# Designing a minibinder against a putative pre-16S rRNA nuclease

The target is a putative pre-16S rRNA nuclease from the Patescibacteria group.

Target sequence: MSDKIVKYLGIDWGEKRIGLSLGDSENKIAIPFKVVIEIDEILSAVKEEDIDEIIIGEPLAMNGDLTNKDKYLFFLEELRAEVDLPVKAFDERLSSKAADALSGDKKTKASRDAVAAMLILQSFFDRNL

Starting binder: NDEFDEAVEKAIERLREFYPFIQEGFSSEEAAEILRYLYRRSTSPRIREAIRELLREVEEEAQ

Predicted structure:
Amino acid sequence: MSDKIVKYLGIDWGEKRIGLSLGDSENKIAIPFKVVIEIDEILSAVKEEDIDEIIIGEPLAMNGDLTNKDKYLFFLEELRAEVDLPVKAFDERLSSKAADALSGDKKTKASRDAVAAMLILQSFFDRNL
Amino acid sequence: NDEFDEAVEKAIERLREFYPFIQEGFSSEEAAEILRYLYRRSTSPRIREAIRELLREVEEEAQ
């Protein structure tokens, strides 16, 4: 029961698309995984990848207010109700210069959502692991 | 230890599986930037080498 490598799923939530990334507590490197549309696909990924903890980005404006607050909070509550594992919200506003280059005008491609999820999870690793 | 080696092998597998999707959504310069970002943060020699292989592929395709 001891010395287990913790497996993480990173989530970039959006109303229409949800980016996913994978990482672990030993290597501490986040890798883009896939883009999904609904919560059931996340539940499947959690099971298939043996995820121990979920890190989800907070869609914050620069003034600190949540964007799409009601829909985000509803999603977060549903996710926490459906998974039996920790779900931690993480402030995603500040990131590396690579992340800044991807912001805003890059949301038209699905692969960019998965890279955004990678950046969220990697920022979590950089600050907490 | 075998669990740590398995985690490294899984990460490398995921990098190779996702790389074609990076090429679809990003320019060669953007893809290289993403790969360099991951390289600088990796402490595993095997993962770093896998990233270097992908970087070489990006550079060859840009020619």

All structures here, and all gains, losses and ties, are computed rather than measured.

## Contacts along helices 1 and 2

Q: True or false: in the starting binder, K10->R with L38->I changes predicted binding very little.

A: False; predicted binding improves. On helix 1, K10 only grazes target E49, whereas arginine forms a salt bridge with it. On helix 2, I38 keeps leucine's contact with target M118, and binder S42 takes over target I29. Either replacement could be responsible, and both enter the current lead.

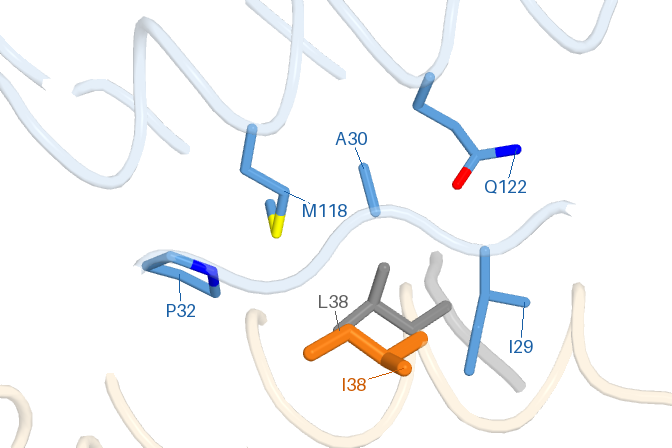
L38->I near target I29, M118 and Q122, with the old side chain gray, the new one orange and target residues blue. Dashes in these pictures mark polar contacts in a single prediction; only those that persist from model to model count as bonds in the text.

Q: Is modelled binding tighter or looser after E3->A and F4->K?

A: Tighter, and both are kept. At the start of helix 1, alanine gives up a hydrogen bond to the backbone of target I5. K4 lies against target E26, as phenylalanine did. A positive side chain plausibly suits that acidic neighbour better, although no salt bridge appears.

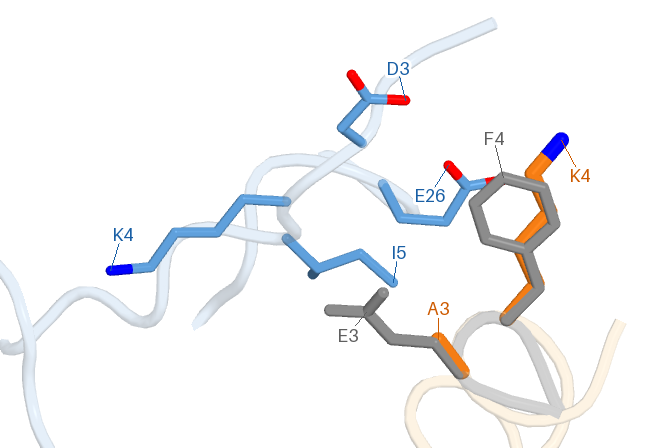
F4->K and E3->A near target I5 and E26.

Q: What happens to predicted binding when helix 2 carries I34->F and Y37->L?

A: It deteriorates sharply, so the lead stands. Tyrosine spans target L102, M118, L119 and Q122, while leucine reaches only M118. Position 34 swaps target L102 for P32 and M118, and binder I38 and S42 lose their contacts. Redistributing bulk probably spoils the helix's fit.

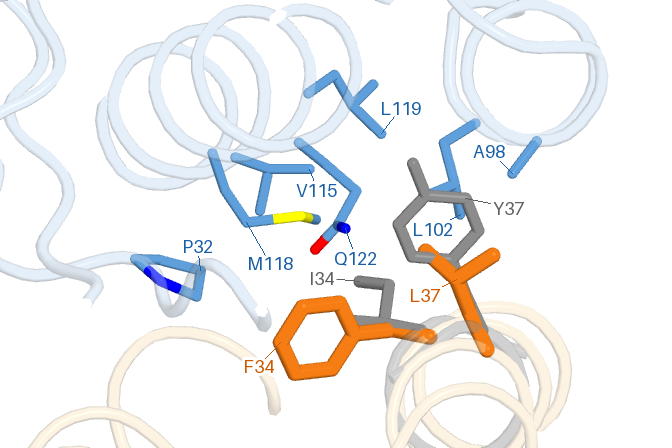
Y37->L and I34->F among target P32, L102, M118, L119 and Q122.

Q: Could you tell me whether I38->Q with S42->T is likely to hurt the interaction?

A: Yes, it is predicted to hurt, and neither is kept. Glutamine touches target I29 and M118 and hydrogen-bonds to the A30 backbone; loop residue 42 still meets target I29. Placing an amide among nonpolar side chains may cost more than that bond repays. Binder R10 also loses its bond to the target E49 backbone.

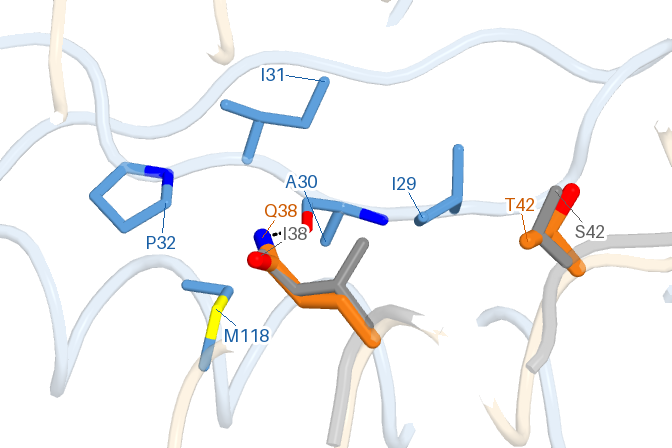
I38->Q and S42->T beside target I29, A30 and M118.

Q: Is L15->W with S44->T expected to enhance or reduce affinity?

A: It is expected to reduce it greatly, and is dropped. On helix 1, tryptophan retains target I31 and adds P32 and a bond to the A30 backbone. Loop residue T44 hydrogen-bonds to target N27. Yet binder R10, Y37 and I47 all lose contacts, suggesting that the large ring fits at their expense.

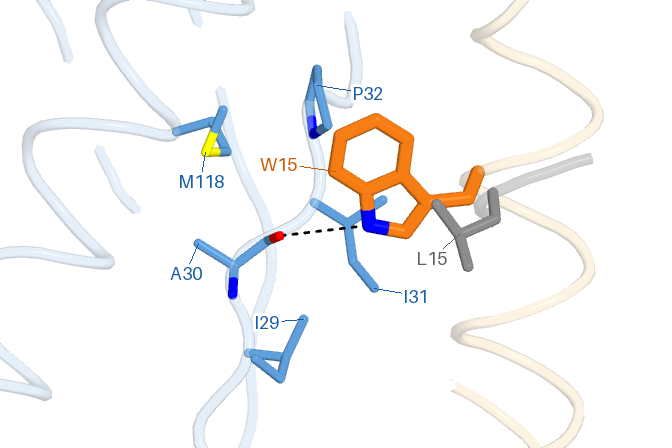
L15->W beside target A30, I31 and P32.

Q: True or false: compared with the current lead, F18->H with I38->V changes predicted binding very little.

A: False; predicted binding falls steeply, so the lead stays. On helix 1, F18 nestles against target P32, F33 and A114, but the more polar histidine keeps only F33. V38 touches target I29 instead of M118, and the binder shifts position. Weakened nonpolar anchoring at either site could explain this.

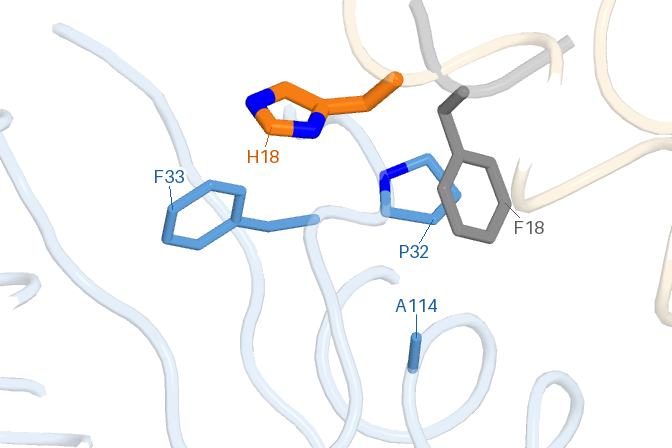
F18->H against target P32, F33 and A114.

## Salt bridges to target D126 and E49

Q: Is modelled binding tighter or looser after E30->N and R41->H?

A: Neither, really, and the lead is unchanged. Both sit on helix 2. N30 removes a negative charge near target D105, while H41 keeps target Q122 but loses the salt bridge to D126. The effects may cancel, or both may be small.

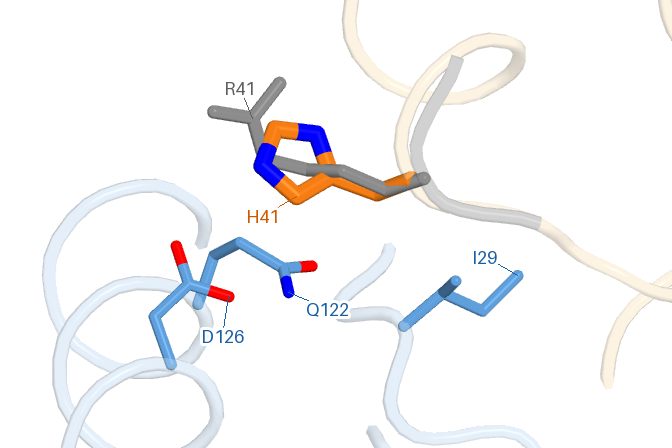
R41->H near target Q122 and D126.

Q: What happens to predicted binding when helix 1 carries R10->M and L15->F?

A: It deteriorates greatly, and both are discarded. Uncharged methionine forfeits arginine's salt bridge and hydrogen bond with target E49. F15 adds target P32 to its I31 contact, as tryptophan did. The lost charge pairing, extra bulk at 15, or both may be responsible.

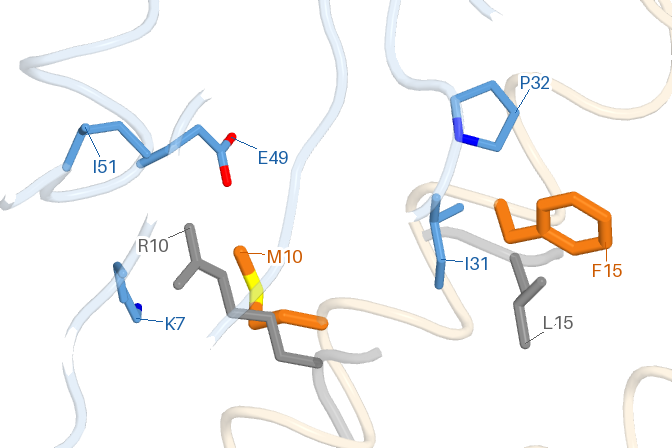
R10->M and L15->F near target K7, I31, P32 and E49.

## Around target residues 24 to 33

Q: Is I38->S with S42->G likely to hurt the interaction?

A: Yes, predicted binding weakens, so the lead remains. Serine only skims target I29 and M118, and glycine scarcely reaches I29. Shortening both side chains probably leaves this nonpolar surface poorly covered.

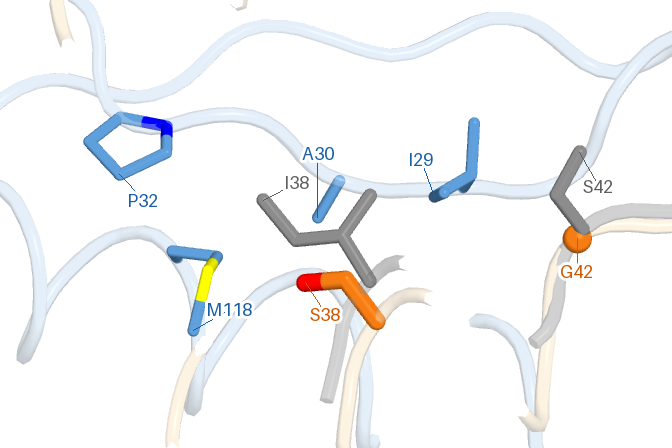
I38->S and S42->G near target I29 and M118.

Q: Is A7->I with F18->L expected to enhance or reduce affinity?

A: A reduction is expected, and neither is kept. On helix 1, I7 touches target I5, K7, D24 and E26, but its backbone bond to N27 disappears. L18 holds target P32 while losing F33 and A114. Together with the histidine variant, this suggests that phenylalanine suits position 18, though neither variant isolates it.

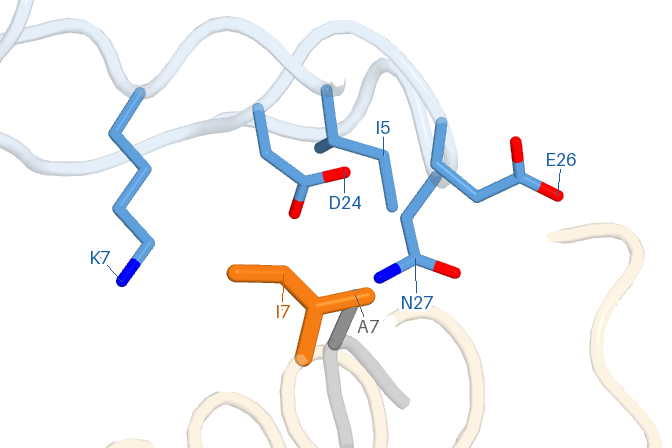
A7->I among target I5, K7, D24, E26 and N27.

## The target surface from S111 to Q122

Q: True or false: E13->R with F21->S changes the current lead's predicted binding very little.

A: False; predicted binding improves, and both helix 1 replacements join the lead. Position 13 has no lasting target contact, and position 21 bonds to target S111 through its backbone either way. Elsewhere, binder E30 gains a salt bridge to target R112, and binder I38 reaches target I31. The smaller serine may let the binder settle differently.

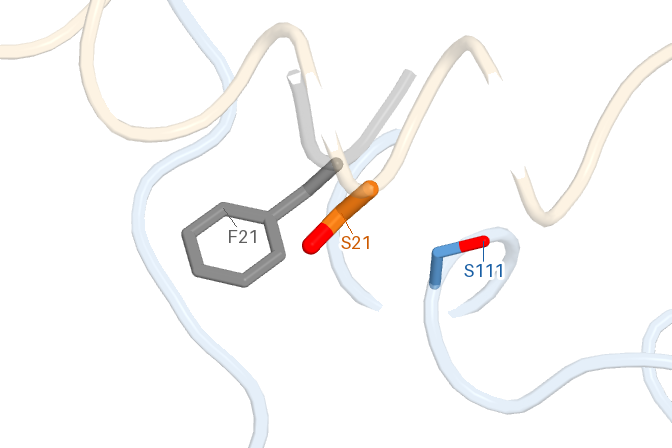
F21->S beside target S111.

Q: Is modelled binding tighter or looser after S21->F and G25->H?

A: Looser, so the lead holds. These positions, late in helix 1, lose their backbone bonds to target S111 and R112, although F21 rests against S111. Binder F18 also loses target S111 and A114. Added bulk may obstruct a close backbone approach.

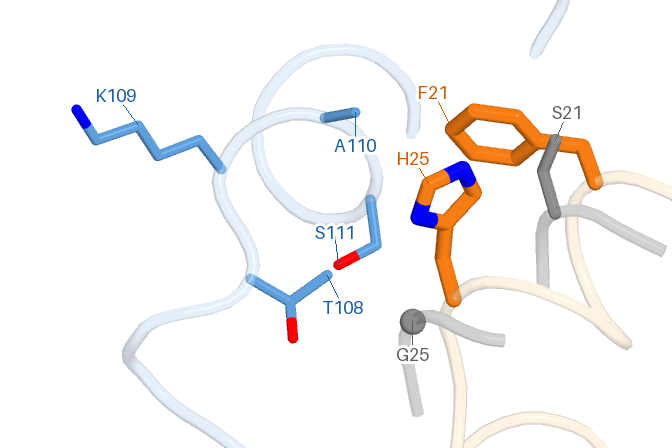
G25->H and S21->F near target K109, A110 and S111.

Q: What happens to predicted binding with S21->F and Y37->F?

A: It deteriorates, and the pair is set aside. Both positions keep their target partners, so their own contacts do not explain the decline. Binder I38 loses target I31, a contact that arrived with the variant introducing S21.

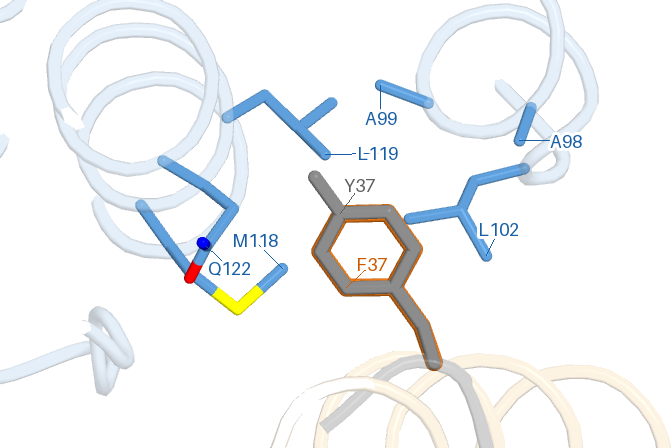
Y37->F among target L102, M118, L119 and Q122.

Q: Could you say whether E17->Q with G25->H is likely to hurt the interaction?

A: Yes, it is predicted to hurt, and is not adopted. Helix 1 position 17 has no lasting target contact in either form. H25 leans on target S111, while the backbone bonds from binder positions 21 and 25 vanish. Histidine is therefore the likelier cause.

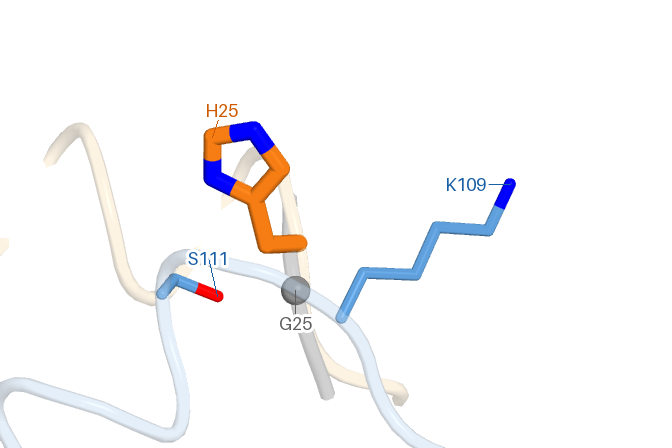
G25->H beside target K109 and S111.

Q: Is E6->R with Y37->F expected to enhance or reduce affinity?

A: It is expected to do neither, and the lead stays. Helix 1 position 6 makes no persistent target contact. F37 loses target L102 but retains M118, L119 and Q122. The tyrosine hydroxyl seems dispensable, which points to S21->F as the liability when it accompanied Y37->F.

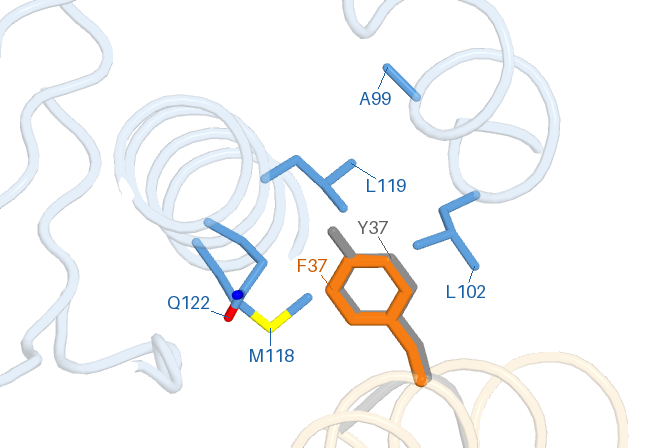
Y37->F near target L102, M118, L119 and Q122.

Q: True or false: R16->E with G25->H changes predicted binding very little.

A: False; predicted binding deteriorates, and neither is kept. Helix 1 position 16 has no regular target partner. H25 touches target K109 and S111, but the backbone bonds to S111 and R112 are lost again. Every variant with H25 fares worse, suggesting that this spot favors glycine's small size or flexibility.

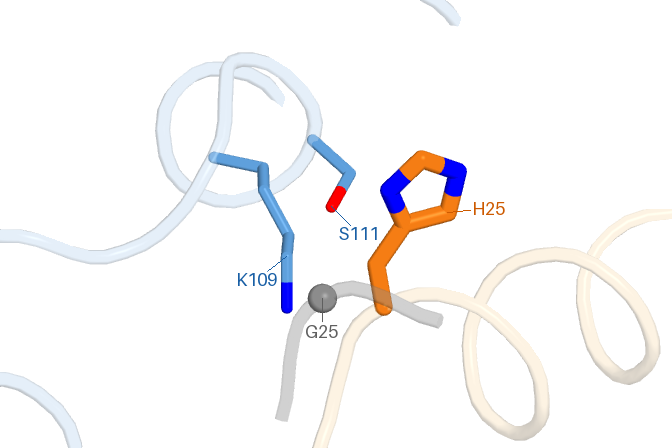
G25->H near target K109 and S111.

## The whole interface

The best design carries E3->A, F4->K, K10->R, E13->R, F21->S and L38->I, and its predicted binding is far better than the starting binder's.

Final binder: NDAKDEAVERAIRRLREFYPSIQEGFSSEEAAEILRYIYRRSTSPRIREAIRELLREVEEEAQ

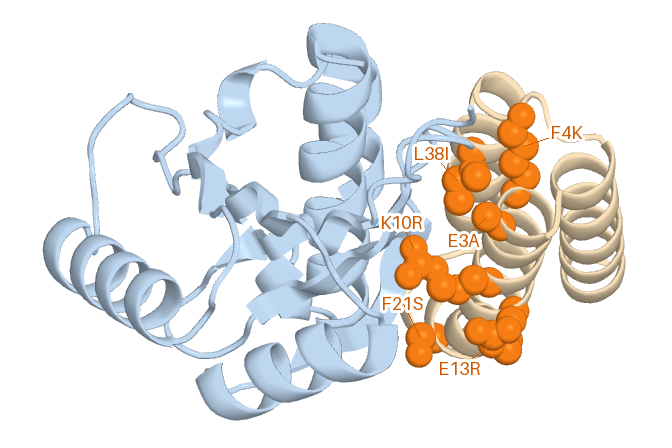
The final complex, with the target pale blue, the binder pale orange and side chains that differ from the start as orange spheres.

The predictions favor a closely fitted nonpolar centre. Binder F18 covers target P32, F33 and A114, binder F26 and I34 meet target V115, and binder I38 meets target I31 and M118. An aromatic ring at 37, tyrosine or phenylalanine, lies along target M118, L119 and Q122.

Around this centre, they favor complementary charges: binder R10 and R14 at target E49, and binder K4 near target E26. Binder E30 and R41 pair with target R112 and D126, but appear more replaceable. Small residues, serine at 21 and glycine at 25, suit the backbone approach to target S111 and R112.

Because replacements come in pairs, these individual preferences are inferences. With that caution, the predictions argue against large rings at 15, 21, 25 or 34, polar side chains at 38, and giving up R10, F18 or the ring at 37. New contacts are worth judging by what the rest of the interface loses to make room for them.